The starting design is an antibody Fv, a paired heavy-chain and light-chain variable domain, directed at the glutathione transferase GstA from the Klebsiella/Raoultella group.

Target sequence: MKLYYSPAACSLSPHIVIKETGLDIELIKVDLRNHTFNHGEDFFTLSPAGAVPALSLPDGTVLTEGSAVIQYLADLKPESLLAPPNGTLLRYQLQQWLNFLSTEIHKGFIPVIYGDPEEHYIKRAKMKLMDRFRLINHRLGKQNFLLSDAYSIADCYLFALIGWAQAGWLTSYMDLDIHLDDLHHLAAWYRRVAARDAVKLAIQEEGLTATA

Starting design: VH: EVQLQQSGPELVQPGASVKISCKTSGYDFLKYWSHWVKQSHGKSLEWIGGILPRLEFTSYKQSFKDKATLTVDKSSSTAYMELNSLTSEDSAVYYCATLALKYWGQGTLVTVSA VL: DILLTQSPAILSVSPGERVSFSCRASQSIDDNLHWFQQRINGSPRLLIEYASELQSGIPSRFSGSGSGTDFTLTINSVESEDIADYYCQQSDLFSSTFGSGTKLEIK

Computed backbone of the complex, before any changes:
């Protein structure tokens, strides 16, 4: 099995899950600017959308979409307890959060990353994204992690997304002017997740060690 | 004060290429799209495309996708547009603009003569 | 793609008259419609943002109205310096569209 990733992209989420589970999966770096890997191979042949993450299975199947990839990886190691069993209400509640993260947080960043800050609809998109962070902050005031008091793959996904606003390795050259300091529960949650050994290892393996 | 200074007029042969510059000052060049707009003589304004310098990300109107190439030089805060395979239909004034089209360059006349 | 239809193509008026320019979008764009003036040999100049927000330095005789699909630029007393082409424009995240323009002439 191979995980295709790009440093600091949303592919950090399945990378963290691999380290949390101890799965022995080869990591293949993709150059998203040129859509190449392994010294020039065409990434579009593996991922028609040209996006990471992509998980290549031994039979040649390629699984895409981060929320599906992290569920698949967690289910290979159910003893890790990173996801509830399939068919349970709690698994559907996990899927509810993964869908919210994909549509409201992940896609919510797109206008902020690519838009002109002067445009009214960009300002509105940023305000909407901030409201979603406030919703998450409120929930994290009631429990230690996004799904429950137990760490899950929902936290792995949220961590990769929050890093686009919080991580020093990104804000030093790409400042989106998103400030989460007043969201105290989210900030505390970020520190808890960042302190995990598997998370530190994933960050190190992507070459994202903090600068001074 | 926001300023966009475009390169001077070009007289070119059919089939040639031309590269127009737009030197900017007075704002954070990396944060805002640089847009390019075509205006043929006596005709409407037509958006060609734009580039976001910090990501070097481009977006083009479909009809210009194979005609125009947008680039930037981040160190000099300069945007460029290259037009290839020129025909008489490419004779126009070309503008750069930024900050959600609030600020415009003076225009660059390109004349393609047989 | 969103089409912006301006009508009429030419407005001929006398000095001091009230004139209105029409712009129609092919689908709702809320208030995301902007108006530009272009005098002969000049670069386009932003007059109105977001349907009705008058830009700094633009005379108060200019006003804008509308939302959704129908938008109007109004000059309440035309002056000779207002002879120009007028364009409506909208943008989304990755594209921009101009209307075909309306030429203002003085009789």
């Amino acid at each position: 099995m191979k995980l295709y990733y790009s440093p600091a992209a949303c592919s950090l989420s399945p990378h963290i899950v691999i380290k949390e589970t101890g799965l022995d999966i080869e990591l293949i770096k993709v150059d998203l600017r040129n859509h190449t890997f392994n010294h020039g191979e065409d990434f579009f042949t593996l991922s028609p959308a040209g996006a990471v993450p992509a998980l290549s299975l031994p039979d040649g199947t390629v699984l895409t979409e981060g929320s599906a990839v992290i569920q698949y990886l967690a289910d290979l190691k159910p003893e890790s307890l990173l996801a509830p069993p399939n068919g349970t209400l709690l698994r559907y509640q996990l899927q509810q959060w993964l869908n919210f993260l994909s549509t409201e947080i992940h896609k919510g960043f797109i206008p902020v990353i690519y838009g002109d800050p002067e445009e009214h609809y960009i300002k509105r998109a940023k305000m909407k994204l901030m409201d979603r962070f406030r919703l998450i902050n409120h929930r994290l005031g009631k429990q230690n992690f996004l799904l429950s008091d137990a760490y899950s793959i929902a936290d792995c996904y949220l961590f990769a997304l929050i890093g686009w606003a919080q991580a020093g390795w990104l804000t030093s050259y790409m400042d989106l002017d998103i400030h989460l300091d007043d969201l105290h529960h989210l900030a505390a949650w970020y520190r808890r997740v960042a302190a995990r050994d598997a998370v530190k290892l994933a960050i190190q393996e992507e070459g994202l060690t903090a600068t001074a | 004060e926001v300023q966009l200074q475009q390169s001077g007029p070009e007289l070119v042969q059919p089939g040639a290429s031309v590269k127009i510059s737009c030197k900017t000052s007075g704002y954070d060049f990396l944060k805002y799209w640089s847009h390019w707009v075509k205006q043929s003589h006596g005709k409407s304004l037509e958006w060609i495309g734009g580039i976001l310098p910090r990501l070097e990300f481009t977006s083009y109107k479909q009809s210009f996708k194979d005609k125009a190439t947008l680039t930037v030089d981040k160190s000099s805060s300069t945007a460029y547009m290259e037009l290839n395979s020129l025909t008489s239909e490419d004779s126009a004034v070309y503008y750069c603009a930024t900050l959600a089209l609030k600020y415009w360059g003076q225009g660059t006349l390109v004349t393609v003569s047989a | 793609d969103i089409l912006l239809t301006q009508s009429p193509a030419i407005l001929s008026v006398s000095p001091g008259e009230r004139v209105s320019f029409s712009c129609r979008a092919s689908q709702s764009i809320d208030d995301n419609l902007h108006w530009f003036q272009q005098r002969i040999n000049g670069s386009p100049r932003l007059l109105i943002e977001y349907a009705s927000e008058l830009q700094s330095g633009i005379p108060s005789r200019f006003s804008g109205s509308g939302s959704g699909t129908d938008f109007t630029l109004t000059i309440n007393s035309v002056e000779s310096e207002d002879i120009a082409d007028y364009y409506c424009q909208q943008s989304d995240l990755f594209s921009s569209t101009f209307g075909s323009g309306t030429k203002l002439e003085i009789k």

Numbering runs sequentially along each chain rather than following an antibody scheme. All structures and binding effects here are predicted from modelled interfaces, not measured.

The Fv sits over a loop and its flanking helices, from target Ile110 to Tyr121. Heavy-chain Leu52, Leu55 and Phe57 and light-chain Leu93 and Phe94 gather around target Tyr114, while heavy-chain Trp33 and Arg54 hydrogen-bond to the nearby target backbone. Heavy-chain Tyr32 and Ala100 face the acidic stretch from target Asp116 to Glu119, and light-chain Tyr50 meets target Glu119 and His120. Each variant is made from, and compared with, the best design so far, called the parent.

## Variant 1: heavy-chain 52

In a word, the prediction for heavy-chain leucine 52 to arginine is worse, and by a wide margin. Leu52, in CDR-H2, lies against target Tyr114, whereas the arginine variant has no reliable placement. A long, charged side chain probably fits poorly among the nonpolar groups around that ring. The parent stays.

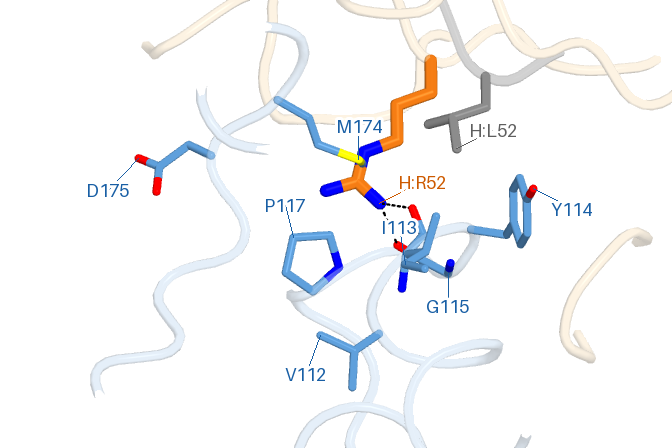
Heavy-chain leucine 52 (gray) to arginine (orange), with target residues including Ile113, Tyr114 and Gly115 in blue. These views use one predicted model apiece and draw its polar contacts as dashes; the text goes by what most predictions agree on, which may be fewer bonds.

## Variant 2: light-chain 50, 91, 93 and 94

For this binder, changing light-chain tyrosine 50 to phenylalanine, serine 91 to glycine, leucine 93 to tyrosine and phenylalanine 94 to isoleucine is predicted to hinder binding severely. No convincing complex forms. The edits remove a hydroxyl that can bond to target Glu119 and reshape two CDR-L3 side chains touching target Tyr114, but their effects cannot be separated. None is kept.

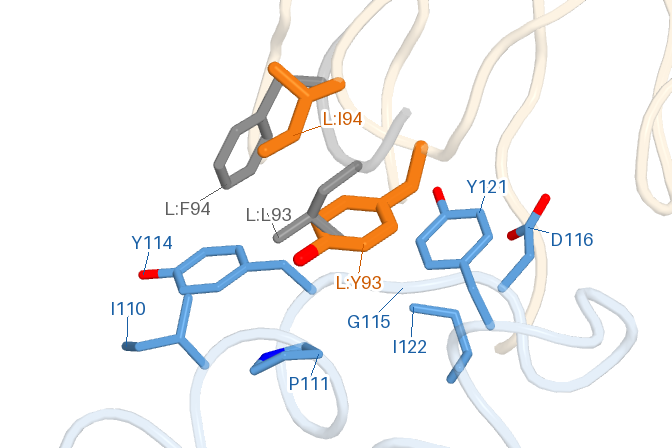
Light-chain leucine 93 to tyrosine and phenylalanine 94 to isoleucine, laid onto the parent's pose near target Ile110, Pro111 and Tyr114.

## Variant 3: light-chain 93

The edit is light-chain leucine 93 to phenylalanine, and the computed verdict is a large loss. Leu93 nestles against target Ile110, Pro111 and Tyr114, and its backbone bonds to target Tyr121. Phenylalanine is also nonpolar, yet leaves the pose uncertain, suggesting that this spot selects for shape as well as hydrophobicity. Leucine remains.

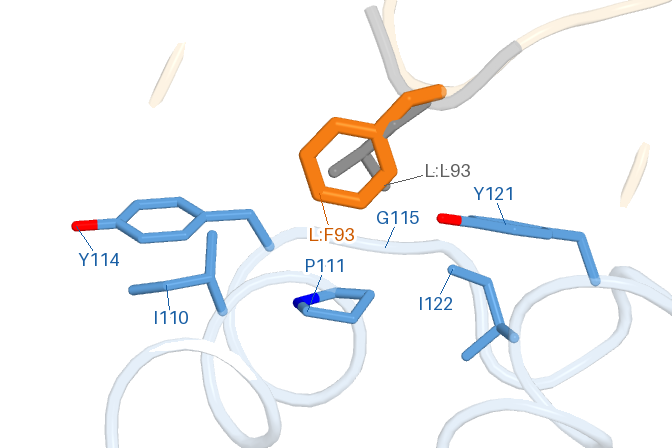
Light-chain leucine 93 to phenylalanine beside target Ile110, Pro111, Tyr114 and Tyr121.

## Variant 4: heavy-chain 32, 100 and 101, light-chain 50

Changing heavy-chain tyrosine 32 to histidine, alanine 100 to histidine and leucine 101 to lysine, with light-chain tyrosine 50 to histidine, seems to enhance predicted affinity. In CDR-H3, Ala100 offered a backbone hydrogen bond to target Asp116 and contact with Glu119. His100 hydrogen-bonds to both and also rests against target Glu118, a plausible advantage of a polar ring among carboxylates.

Heavy-chain His32 keeps only target Pro117 of the tyrosine's partners, and heavy-chain 101 has no steady contact before or after. Light-chain His50 still touches target Glu119 and bonds to the His120 backbone, but lacks the hydrogen bond to Glu119. Elsewhere, heavy-chain Lys31 gains a salt bridge to target Asp175, and heavy-chain Trp33 loses its backbone bond to target Asp116. No single edit can take the credit, and all four pass into the new parent.

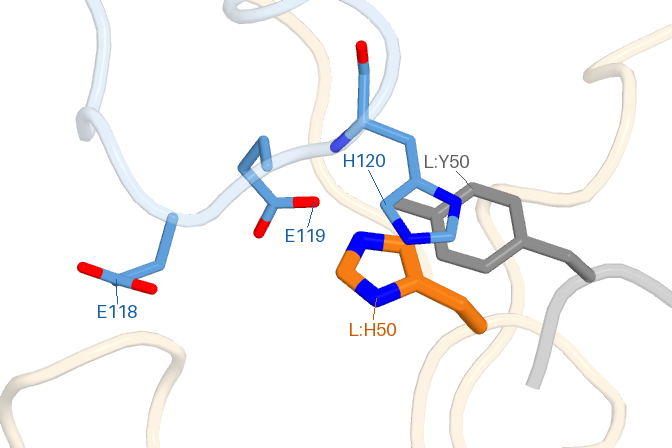
Light-chain tyrosine 50 to histidine beside target Glu118, Glu119 and His120.

## Variant 5: light-chain 92

As far as predicted binding goes, light-chain aspartate 92 to tyrosine is highly detrimental. Asp92, in CDR-L3, bonds to target Tyr121 through its backbone, which tyrosine could also do, so that contact does not explain why the variant fails to settle on the target. Added bulk or lost charge may disturb the loop. Aspartate stays.

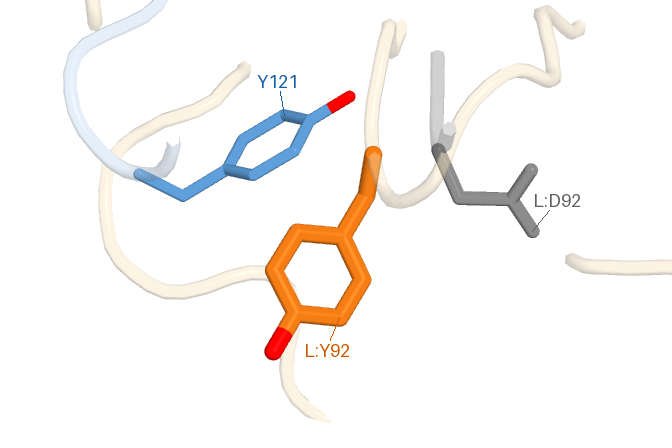
Light-chain aspartate 92 to tyrosine near target Tyr121.

## Variant 6: heavy-chain 31

Summed up briefly, heavy-chain lysine 31 to glycine is predicted to be much worse. Lys31, in CDR-H1, forms a salt bridge with target Asp175 in the parent, and with glycine no dependable pose emerges. Glycine both removes the side chain and loosens the backbone, so the bridge need not be the cause. The edit is dropped.

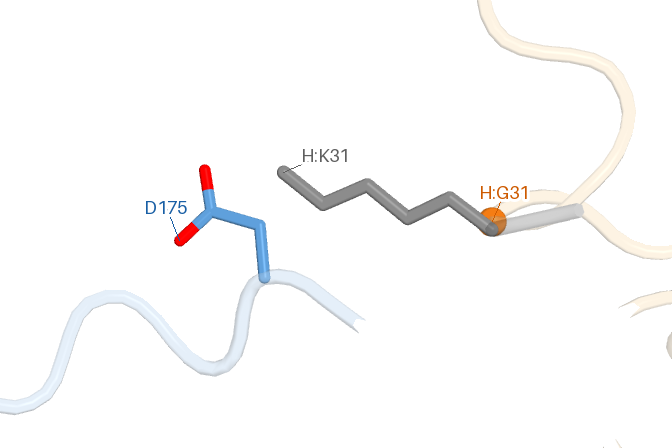
Heavy-chain lysine 31 to glycine near target Asp175.

## Variant 7: light-chain 49

For this binder, light-chain glutamate 49 to asparagine is predicted to be about neutral. Neither residue at this framework position holds a steady target contact, which may be why removing the charge matters little. Heavy-chain His100 gains a backbone bond to target Asp116 and stops resting on Glu118. The parent is retained.

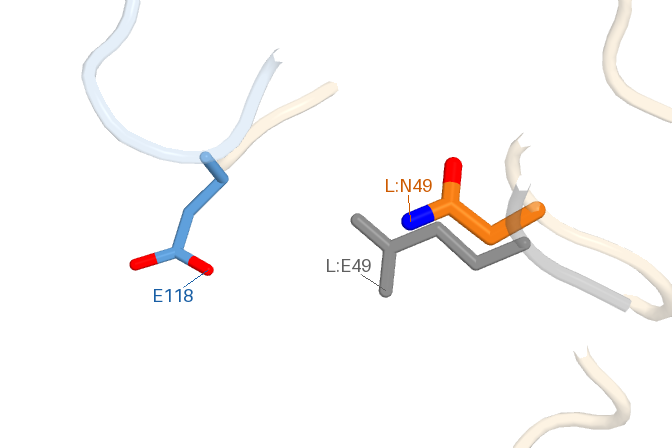
Light-chain glutamate 49 to asparagine near target Glu118.

## Variant 8: heavy-chain 52

For heavy-chain leucine 52 to histidine, the modelled verdict is a large loss. The leucine's contact with target Tyr114 gives way to an unresolved interface. Histidine is smaller than arginine and usually uncharged, so the two results together suggest a need for compact, nonpolar packing here. Leu52 stays.

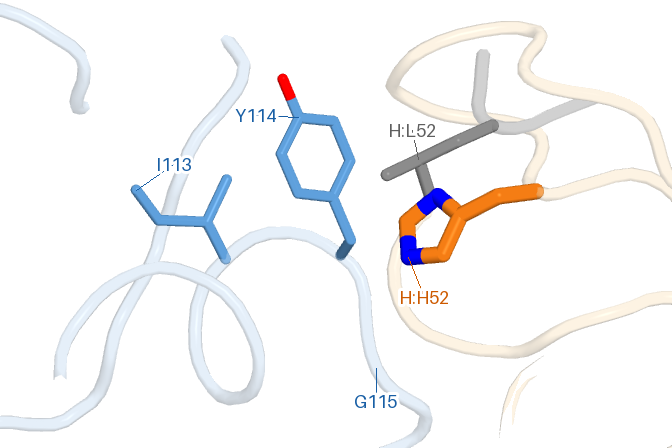
Heavy-chain leucine 52 to histidine beside target Ile113, Tyr114 and Gly115.

## Variant 9: heavy-chain 52, 54 and 100, light-chain 93

Combining heavy-chain leucine 52 to arginine, arginine 54 to proline and histidine 100 to glycine with light-chain leucine 93 to aspartate seems to diminish predicted affinity sharply. No trustworthy pose results. Both leucines at target Tyr114 become charged, and the side chains that reach the target Ile113 backbone and the acidic loop disappear. Arg52 was already damaging alone, so this says little about the other edits. All are discarded.

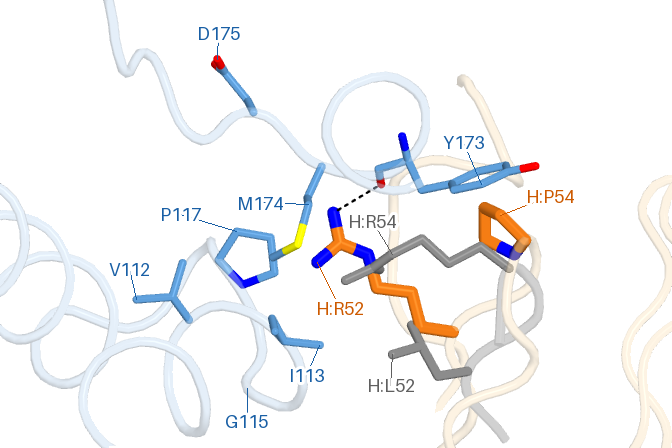
Heavy-chain leucine 52 to arginine and arginine 54 to proline near target Ile113, Tyr173 and Met174.

## Variant 10: heavy-chain 31

As far as binding the target goes, heavy-chain lysine 31 to arginine is expected to be roughly neutral. The salt bridge to target Asp175 is replaced by glancing contact with target Asp116, Pro117 and Asp175. The bridge thus looks dispensable, and the glycine result may reflect loop flexibility or lost positive charge. Lysine is kept.

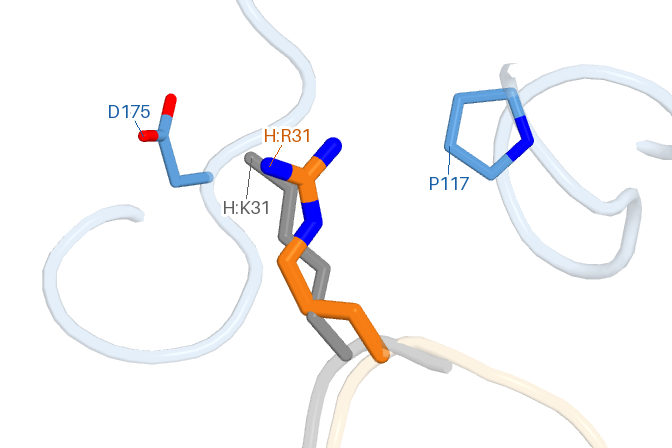
Heavy-chain lysine 31 to arginine near target Pro117 and Asp175.

## Variant 11: heavy-chain 55 and 57, light-chain 53 and 91

Taken together, heavy-chain leucine 55 to phenylalanine and phenylalanine 57 to tryptophan, with light-chain glutamate 53 to proline and serine 91 to lysine, are predicted to be far worse. The Fv finds no clear seat. Larger rings may crowd target Tyr114, proline cannot reproduce the glutamate's hydrogen bond to target His120, and lysine adds charge where serine only grazes target Glu119 and Tyr121. Any of these could be responsible, and the parent stands.

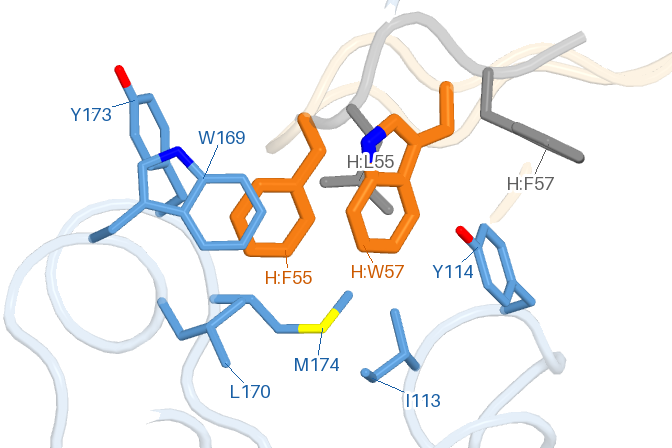
Heavy-chain leucine 55 to phenylalanine and phenylalanine 57 to tryptophan near target Tyr114, Tyr173 and Met174.

## Variant 12: heavy-chain 55, light-chain 30, 31 and 93

Here heavy-chain leucine 55 to phenylalanine, with light-chain aspartate 30 to glutamate, aspartate 31 to asparagine and leucine 93 to valine, is predicted to hinder binding greatly. In the parent, the CDR-L1 residues Asp30 and Asp31 form a salt bridge to target Arg124 and a hydrogen bond to target His120, respectively, and both leucines touch target Tyr114. Each edit is chemically mild, yet together they leave the placement doubtful, with no identifiable culprit. None carries forward.

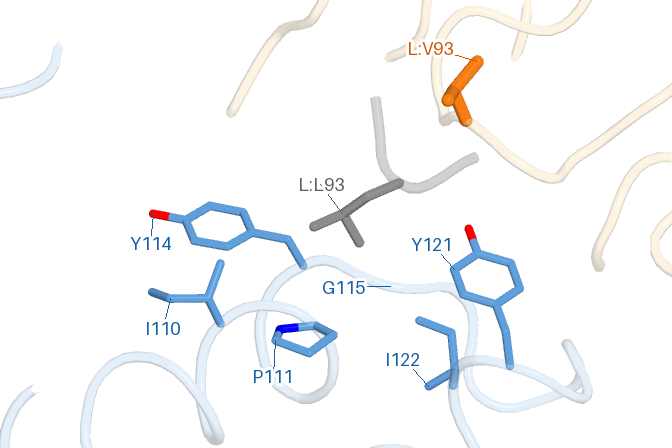
Light-chain leucine 93 to valine, laid onto the parent's pose beside target Ile110, Pro111 and Tyr114.

## Variant 13: heavy-chain 54, light-chain 50, 92 and 94

The edits are heavy-chain arginine 54 to serine and light-chain histidine 50 to aspartate, aspartate 92 to glycine and phenylalanine 94 to serine. The predicted verdict is a large loss, without a credible complex. The serines probably cannot replace the arginine's reach to target Ile113 and Met174 or the ring's contact with target Tyr114. Asp50 may repel target Glu119, and Gly92 may loosen CDR-L3. These causes remain entangled, and the parent is unchanged.

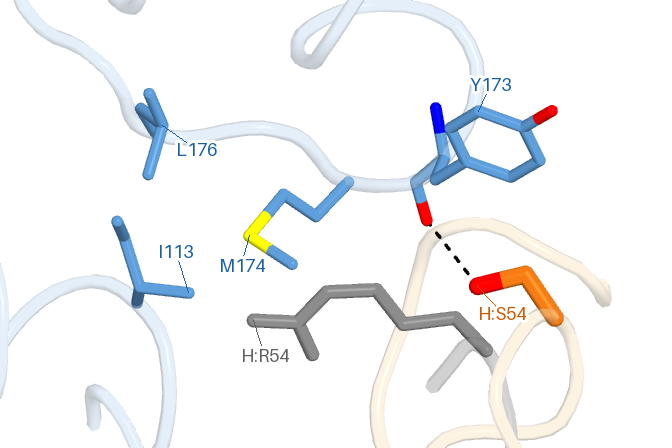
Heavy-chain arginine 54 to serine near target Ile113, Tyr173 and Met174.

## Variant 14: heavy-chain 99

Heavy-chain leucine 99 to serine seems to enhance predicted affinity. Leu99, in CDR-H3, only brushes target Asp116, whereas serine sits against it and forms a hydrogen bond. A small hydroxyl likely suits this carboxylate better than a hydrocarbon does.

Heavy-chain His32 now also touches target Asp116, while heavy-chain His100 and the Lys101 backbone gain bonds to target Glu118. The gain comes despite losing the heavy-chain Lys31 bridge to target Asp175 and the light-chain Leu93 backbone bond to target Tyr121. This variant becomes the parent.

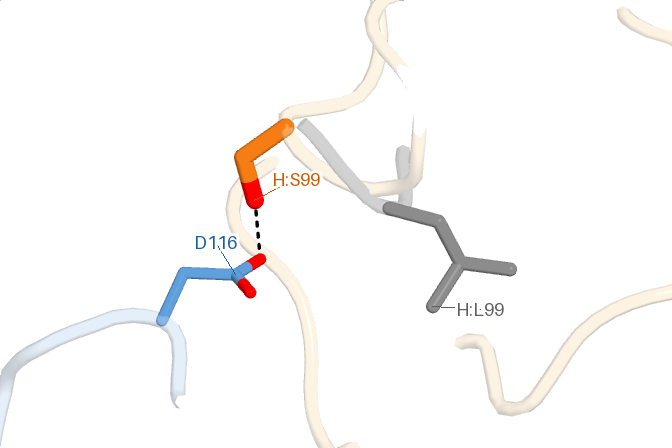
Heavy-chain leucine 99 to serine beside target Asp116.

## Variant 15: light-chain 91

As far as modelled binding goes, light-chain serine 91 to tyrosine is about neutral. Both side chains make only slight contact with target Tyr121, so the ring appears to be accommodated without adding useful packing. Serine stays.

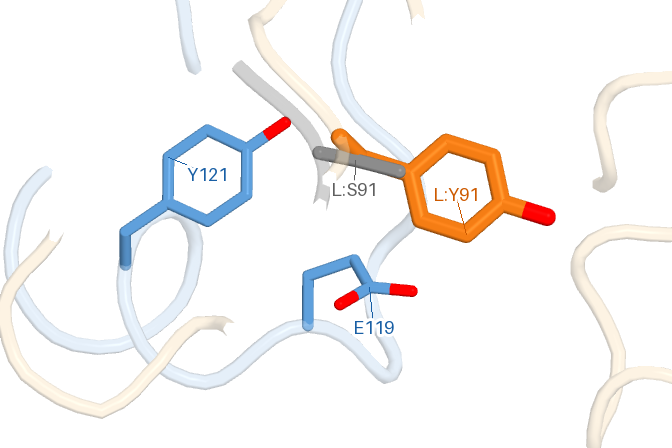
Light-chain serine 91 to tyrosine near target Glu119 and Tyr121.

## The resulting design

The best design is variant 14, which carries heavy-chain His32, Ser99, His100 and Lys101 and light-chain His50. It is predicted to bind far better than the start, with moderate confidence in the modelled interface.

Final design: VH: EVQLQQSGPELVQPGASVKISCKTSGYDFLKHWSHWVKQSHGKSLEWIGGILPRLEFTSYKQSFKDKATLTVDKSSSTAYMELNSLTSEDSAVYYCATSHKKYWGQGTLVTVSA VL: DILLTQSPAILSVSPGERVSFSCRASQSIDDNLHWFQQRINGSPRLLIEHASELQSGIPSRFSGSGSGTDFTLTINSVESEDIADYYCQQSDLFSSTFGSGTKLEIK

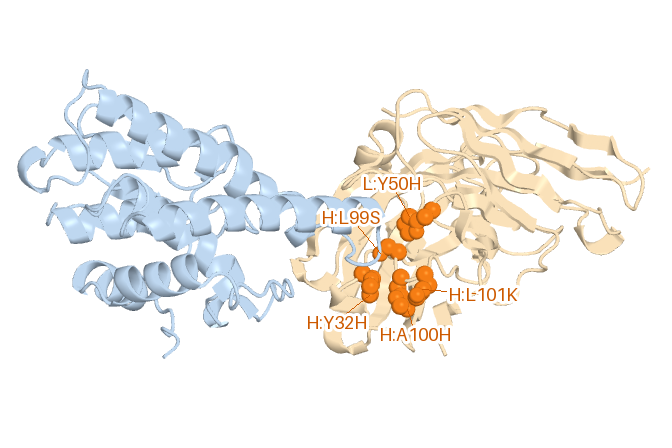
The whole final complex, with the target pale blue, the binder pale orange and side chains that differ from the start as orange spheres.

## What the target wants

Around target Tyr114, the predictions favor closely fitted nonpolar side chains: heavy-chain Leu52, Leu55 and Phe57 and light-chain Leu93 and Phe94. The evidence is most direct for Leu52 and Leu93, where every single replacement tried fares much worse. Heavy-chain Trp33 and Arg54 add hydrogen bonds to the adjacent target backbone.

At the acidic loop, they favor hydrogen-bond donors and positive charge. Heavy-chain Ser99 and His32 meet target Asp116, heavy-chain His100 meets target Glu118, and heavy-chain Lys102 and light-chain His50 meet target Glu119. Of these, only Ser99 is isolated as a gain. Beyond the loop, acidic light-chain Asp30, Asp31 and Glu53 complement target His120 and Arg124, though none is tested alone.

The predictions argue against arginine or histidine at heavy-chain 52, glycine at heavy-chain 31, and aromatic rings at light-chain 92 or 93. Arginine at heavy-chain 31, asparagine at light-chain 49 and tyrosine at light-chain 91 are tolerated, but offer no predicted benefit.